The target is a CdiI family contact-dependent growth inhibition immunity protein from Acinetobacter.

Target sequence: MKHVNVYFNSQYIEVTSWNDGGCWLLNLDFEPIKLSTNVKNKILGESIQIALNAGKNIPPENVKNILFSPELDSLMTERDKKLMAEFGYKSKKALFKHMRKVSITYINDTYKISPSHQDGLDYSFTGLSKADEIILPNDATDEELGQAVRLAYEKCTSIY

Starting nanobody, numbered sequentially along the chain: EVQLVESGGGLVQPGRSLTLSCAASGFTLSSTSVGWYRQAPGKQRELVAAIVLGDIYYADSVKGRFTISRDNAKNSIYLQMNSLRPEDTALYYCAAARSDNLRRYWGQGTQVTVSS

Computed backbone of the complex, before any changes:
Amino acid sequence: MKHVNVYFNSQYIEVTSWNDGGCWLLNLDFEPIKLSTNVKNKILGESIQIALNAGKNIPPENVKNILFSPELDSLMTERDKKLMAEFGYKSKKALFKHMRKVSITYINDTYKISPSHQDGLDYSFTGLSKADEIILPNDATDEELGQAVRLAYEKCTSIY
Amino acid sequence: EVQLVESGGGLVQPGRSLTLSCAASGFTLSSTSVGWYRQAPGKQRELVAAIVLGDIYYADSVKGRFTISRDNAKNSIYLQMNSLRPEDTALYYCAAARSDNLRRYWGQGTQVTVSS
């Protein structure tokens, strides 16, 4: 399986790649793609395809070393600081308050596009119902993929 | 609100036992990877025990003495610590890694002190 998370925020869209270890693990070898919030659907879909193709399989014996690595929290803190400085967020609360996450999983020769529910700050998201997911065939165009992701974005919810 | 709360720490003599508990609220632990960390004064935080996708890991320094478990009905994880040694003295944190999230969730920590 291949997996991407797209983080929508007030000043940017960020496309991240994830590795399959039996759970989703952030691909630290992939530089997240930063896009403007008004990027065309074709470019958004193209960026998602690049990030999907970058995903790797992680041997089960290595998962705990990645998932519970003490370095990961430091890396994410530095990443947040860079996003805040680059895009003008004045606090961590401001960075997270309006953030939405859309997930894209390529599984069984289909794209599954899933909106999320934000249940806390600091990248805290959980899934919504299966009825909110959008399914696309394996021959979906970049334009169609970008469009579906924006439709899923509109379905995202938050406690804020 | 998502929250992890540890309890069960304290002062104990070497060779004795303690059980640490960590209760989760605002999310369900049954679908997460979970772990216990500790941080001794002047040292980096280290992973002590974890449940990852049903597989259990222990640090070499605690193997055979510590046991991690999860009680899904109580939405809690536990660390049974037997044959405690002075080098086990640390602040113990529980952590949960929800699938498809960038950050782990952390408790505030519970102090374990092993001394005569």

All structures and binding outcomes here are computed predictions, with no measurements behind them.

The first design makes N101W in the binder's CDR3 loop, where the asparagine hydrogen-bonds to the backbone of target F125. Predicted binding is much weaker than for the starting nanobody. The tryptophan loses that bond and only grazes target W18, while the binder's neighboring D100 lets go of target H3. The large ring probably fits poorly here.

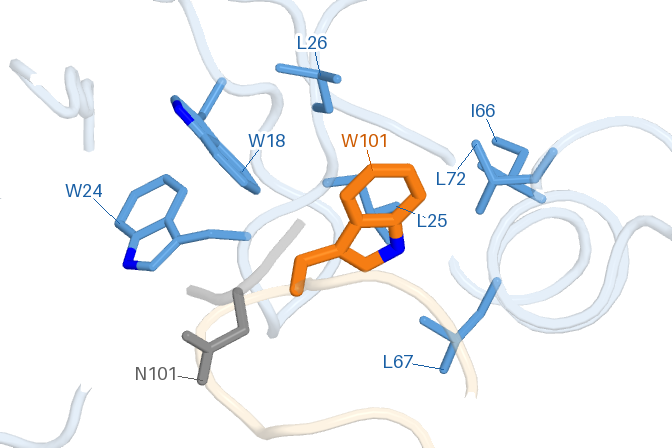
N101W near target W18, W24 and L67, with the old side chain in gray, the new one in orange and target residues in blue. Only one of the repeated predictions is pictured each time, with dashes for its possible hydrogen bonds; some don't hold up in repeat predictions, and the text doesn't count them.

Next comes R98M/R103K, also in CDR3. R98 forms a salt bridge with target D119 and a hydrogen bond with S124, while R103 touches target M76 and pairs with D80 and D122. This design scores below the start. Methionine finds no lasting partner, and lysine keeps D122 and gains Y123 but gives up M76 and D80. The lost salt bridges may explain the drop.

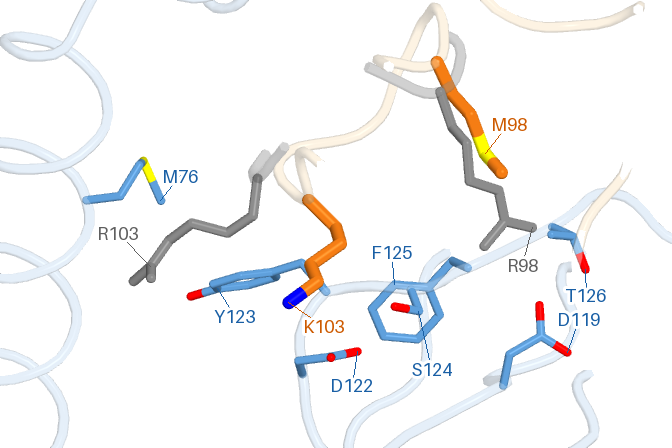
R98M/R103K with target M76, D119, D122, Y123 and S124.

N101Y/R103N replaces both the asparagine bonded to target F125 and the arginine paired with target D80 and D122. The predicted effect is strongly negative. The nanobody cannot be placed reliably on the target, so there are no contacts to explain why.

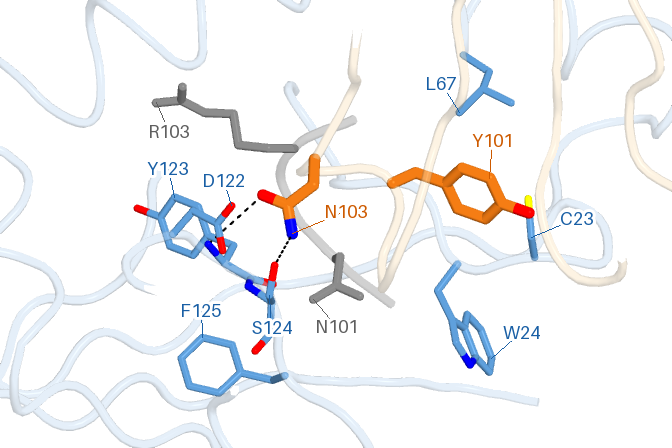
N101Y/R103N with target W24, D122, Y123 and F125.

R98F/R104Q changes two CDR3 arginines. R98 engages target D119 and S124, while R104 lies against target F68, bonds to the backbone of F68 and S69, and pairs with D73. The result is expected to be a much weaker binder. Glutamine stays against F68 and bonds to the target's L67 backbone, but phenylalanine makes no consistent contact. Binder N101 and R103 also lose their links to target F125 and D122, suggesting a wider disturbance of the loop.

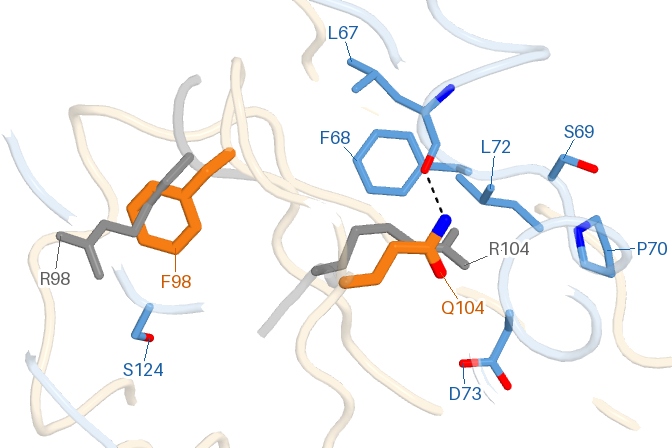
R98F/R104Q with target L67, F68, S69, D73 and S124.

In CDR1, G35W replaces a glycine that just brushes target F68. It scores far below the starting nanobody, which remains the best design so far. No reliable binding arrangement emerges, perhaps because there is no room for a large side chain so near F68.

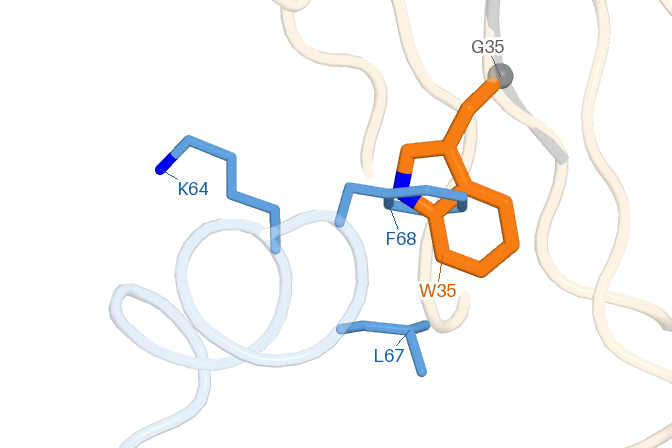
G35W laid onto the earlier design's pose, with target K64, L67 and F68.

Back in CDR3, N101T/L102M changes the asparagine bonded to target F125 and a leucine nestled among target Y7, W18, L26, M76 and Y123. Predicted binding is stronger, and this becomes the best design so far. Threonine rests against Y123, methionine meets target W18, L25, L26 and M76, and binder S99 gains contact with target C23 and L67. A flexible methionine may suit this hydrophobic patch, though either mutation could be responsible.

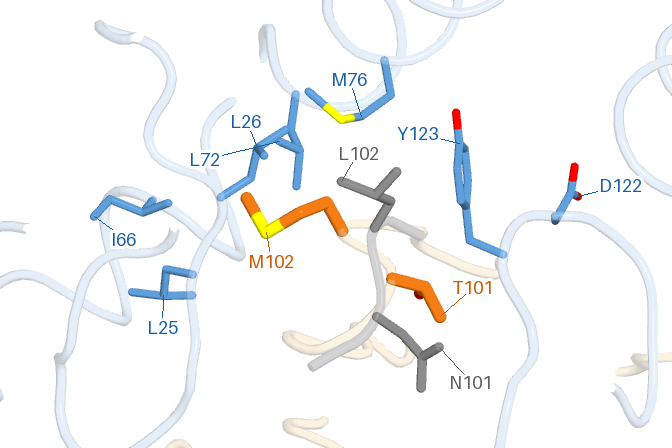
N101T/L102M with target L25, L26, M76 and Y123.

On this new background, R104Q is tried alone. The arginine now bonds to the backbone of target S69, touches L72 and forms a salt bridge with D73. The mutation is predicted to stabilize the complex and is carried forward. Glutamine gives up the salt bridge but hydrogen-bonds to the target backbone at both L67 and S69, which its shorter, neutral side chain may fit better. The earlier drop with R98F/R104Q therefore probably reflects R98F or the different neighbors in the loop.

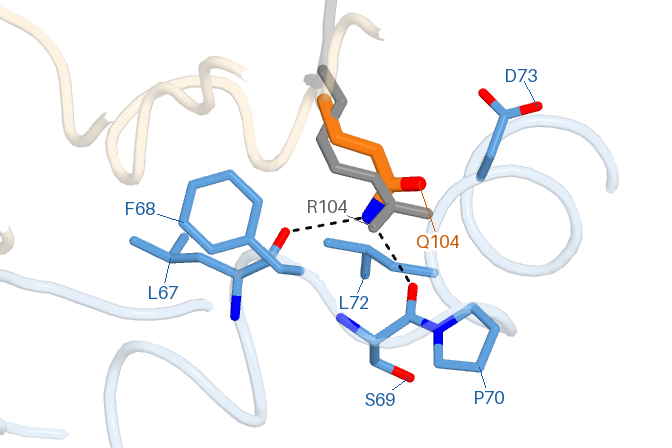
R104Q with target L67, S69, L72 and D73.

S33V/D100S alters a CDR1 serine that contacts target F68 and a CDR3 aspartate that by now only skims target W18, W24 and F125. The design scores above the best so far, and both mutations stay. Valine reaches target L67 as well as F68, while the new serine remains at the edge of the interface. Added hydrophobic contact may help, but its effect cannot be separated from that of removing the aspartate.

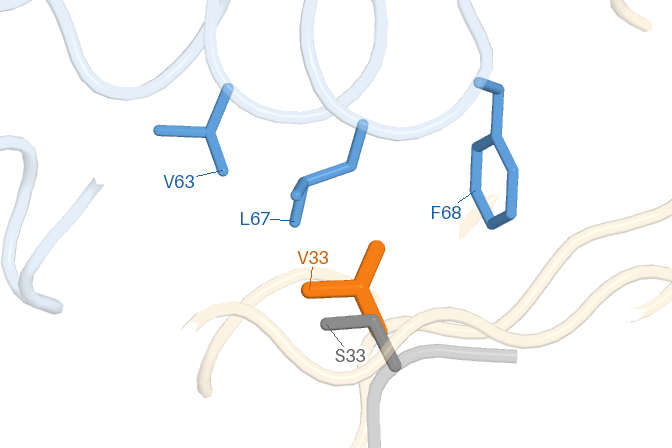
S33V with target V63, L67 and F68.

S100E puts a negative charge back where the serine lightly touches target W18, W24 and Y123. Predicted binding is essentially unchanged, so serine stays. Glutamate makes the same glancing contacts, suggesting that negative charge itself matters little here.

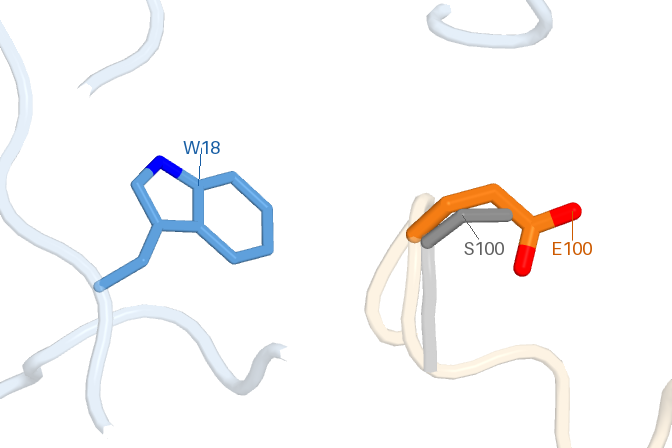
S100E beside target W18.

V33S/T101I changes the valine against target L67 and F68 and the threonine against target Y123. The pair is predicted to destabilize the complex severely. Serine keeps only F68, isoleucine still meets Y123, and binder S99 loses a hydrogen bond to the backbone of target W24. The bulkier isoleucine may shift CDR3, although the change in CDR1 could contribute.

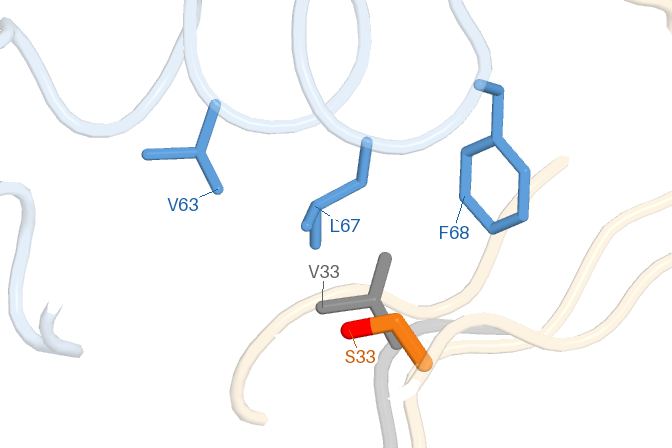
V33S with target V63, L67 and F68.

Y57H/T101M replaces a CDR2 tyrosine lying along target E61 and K64, together with the threonine beside target Y123. Predicted binding is weaker. Histidine retains only E61, and methionine contacts target D122 instead of Y123. Either lost contact could account for the decline.

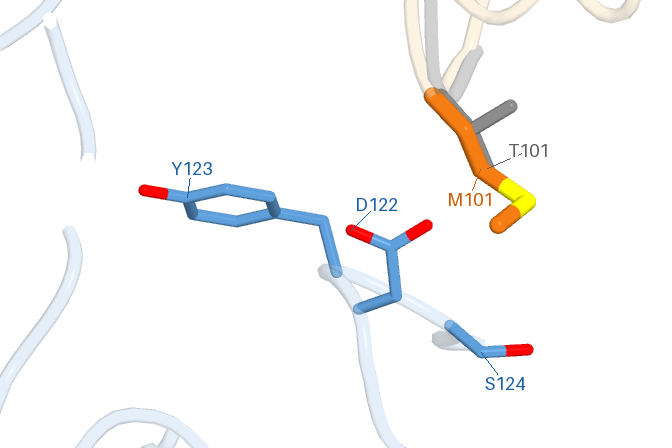
T101M with target D122, Y123 and S124.

In L53S/Q104N, the outgoing residues are a CDR2 leucine covering target G22 and C23 and the glutamine bonded to the target backbone at L67 and S69. The predicted effect is negative. Serine hardly reaches the leucine's partners, while asparagine touches target F68 and keeps the bond to L67 but not S69. Both replacements may simply be too short.

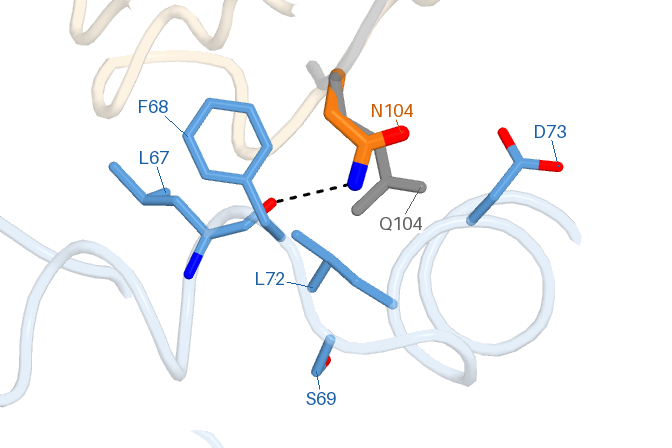
Q104N with target L67, F68 and S69.

A97V/S100N changes a CDR3 alanine set against target L67 and F68, plus the serine loosely adjoining target W18, W24 and Y123. This design scores far below the best so far. Valine keeps the alanine's partners and asparagine stays peripheral, but the bond from binder S99 to target W24 disappears. Extra bulk at position 97 may displace the loop, although the asparagine cannot be ruled out.

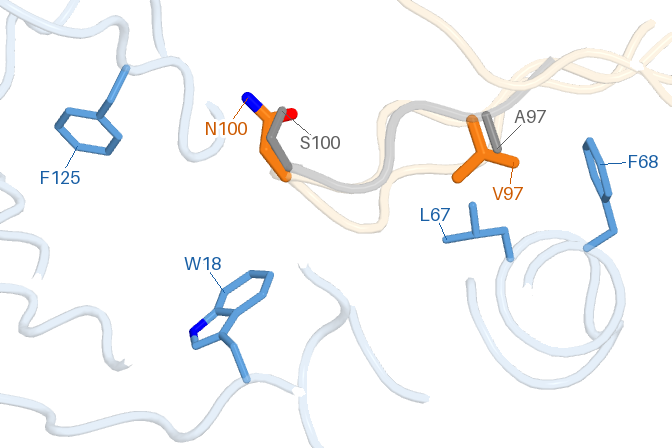
A97V/S100N with target W18, L67, F68 and F125.

V33A trims the CDR1 valine that meets target L67 and F68. The predicted effect is about neutral, and valine is retained. Alanine touches only F68, so the L67 contact appears dispensable. That makes T101I the likelier cause of the drop with V33S/T101I, though a polar serine need not behave like alanine.

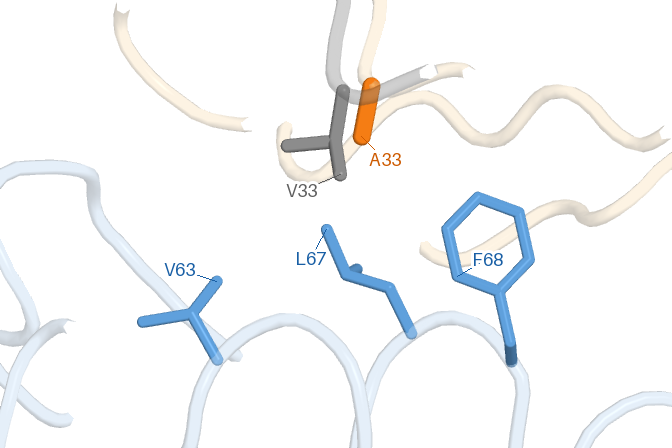
V33A with target V63, L67 and F68.

A96H replaces a CDR3 alanine in marginal contact with target F68. The variant is expected to be a weaker binder. Histidine makes no closer contact, and binder R103 now sits near the similarly charged target K92. Repulsion may play a part, but the contacts offer no clear explanation.

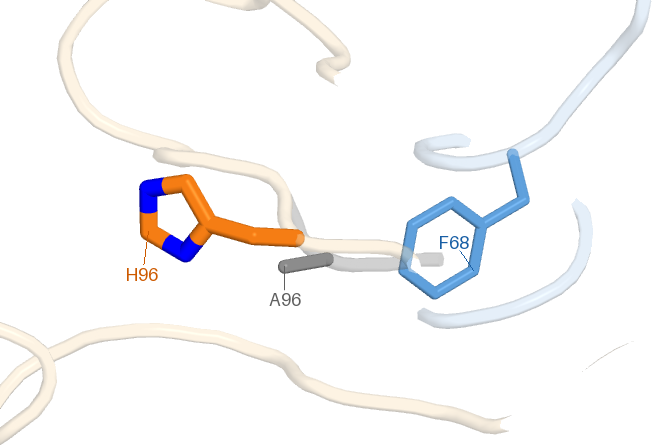
A96H beside target F68.

G35K/Y57F changes the CDR1 glycine near target F68 and the CDR2 tyrosine along target E61 and K64. Predicted binding is far weaker, and the modelled complex is too uncertain to interpret. The resemblance to G35W suggests that position 35 lacks room for lysine, but the effect of Y57F alone is unknown.

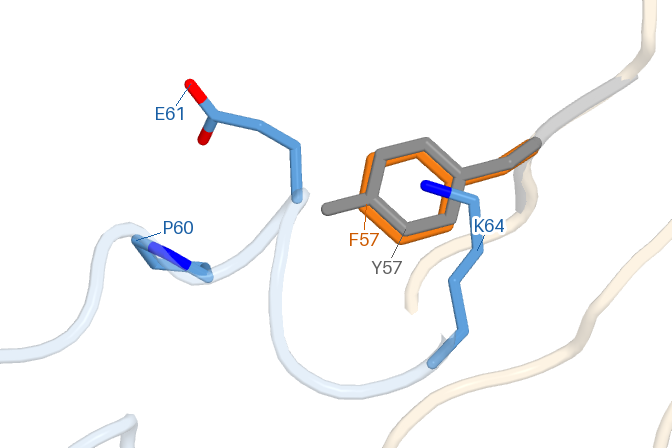
Y57F laid onto the earlier design's pose, with target P60, E61 and K64.

L29V/Q104L swaps a CDR1 leucine with no regular target partner and the glutamine bonded to target L67 and S69. The predicted effect is strongly negative. Valine also stays out of the interface, while the new leucine leans on target F68 but has no side-chain group for hydrogen bonding. Losing those bonds is the likely cost, though L29V could affect the nanobody's own structure.

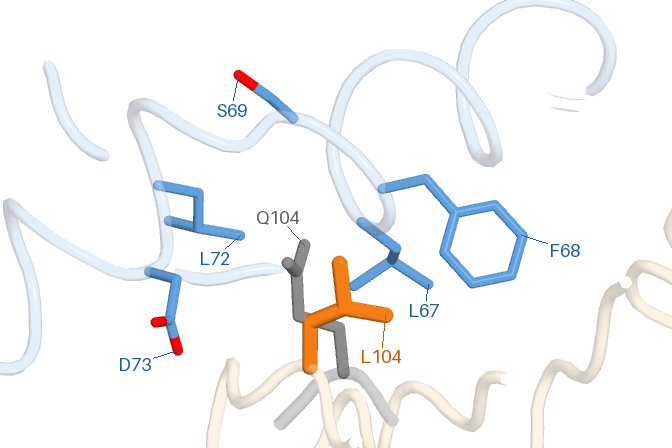
Q104L with target L67, F68 and S69.

The best design overall carries S33V/D100S/N101T/L102M/R104Q. Its interface is modelled with confidence, and its predicted binding is much stronger than that of the starting nanobody.

Final sequence: EVQLVESGGGLVQPGRSLTLSCAASGFTLSSTVVGWYRQAPGKQRELVAAIVLGDIYYADSVKGRFTISRDNAKNSIYLQMNSLRPEDTALYYCAAARSSTMRQYWGQGTQVTVSS

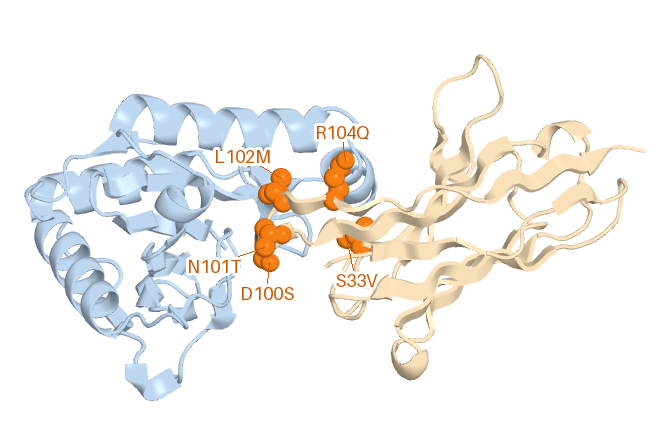
The final complex, with the target in pale blue, the binder in pale orange and side chains that differ from the start as orange spheres.

For this target, the predictions favor a binder that surrounds target L67 and F68 with compact nonpolar side chains, such as valine or alanine at 33 and alanine at 97, while framework Y37 and W106 also contact F68. Binder M102 suits the hydrophobic patch of target W18, L25, L26 and M76, with a small threonine at 101 beside target Y123. In CDR2, the favored designs keep L53 and Y57.

Among polar contacts, the predictions favor glutamine at binder position 104 to reach the target's L67 and S69 backbone, serine at 99 to bond to the W24 backbone, and arginine at 103 to pair with target D122. Binder position 100 accepts serine or glutamate. The predictions argue against bulk at 35, 96 and 101 and, less certainly because the mutations come in pairs, against enlarging A97, replacing R98, or putting a shorter or nonpolar side chain at 104.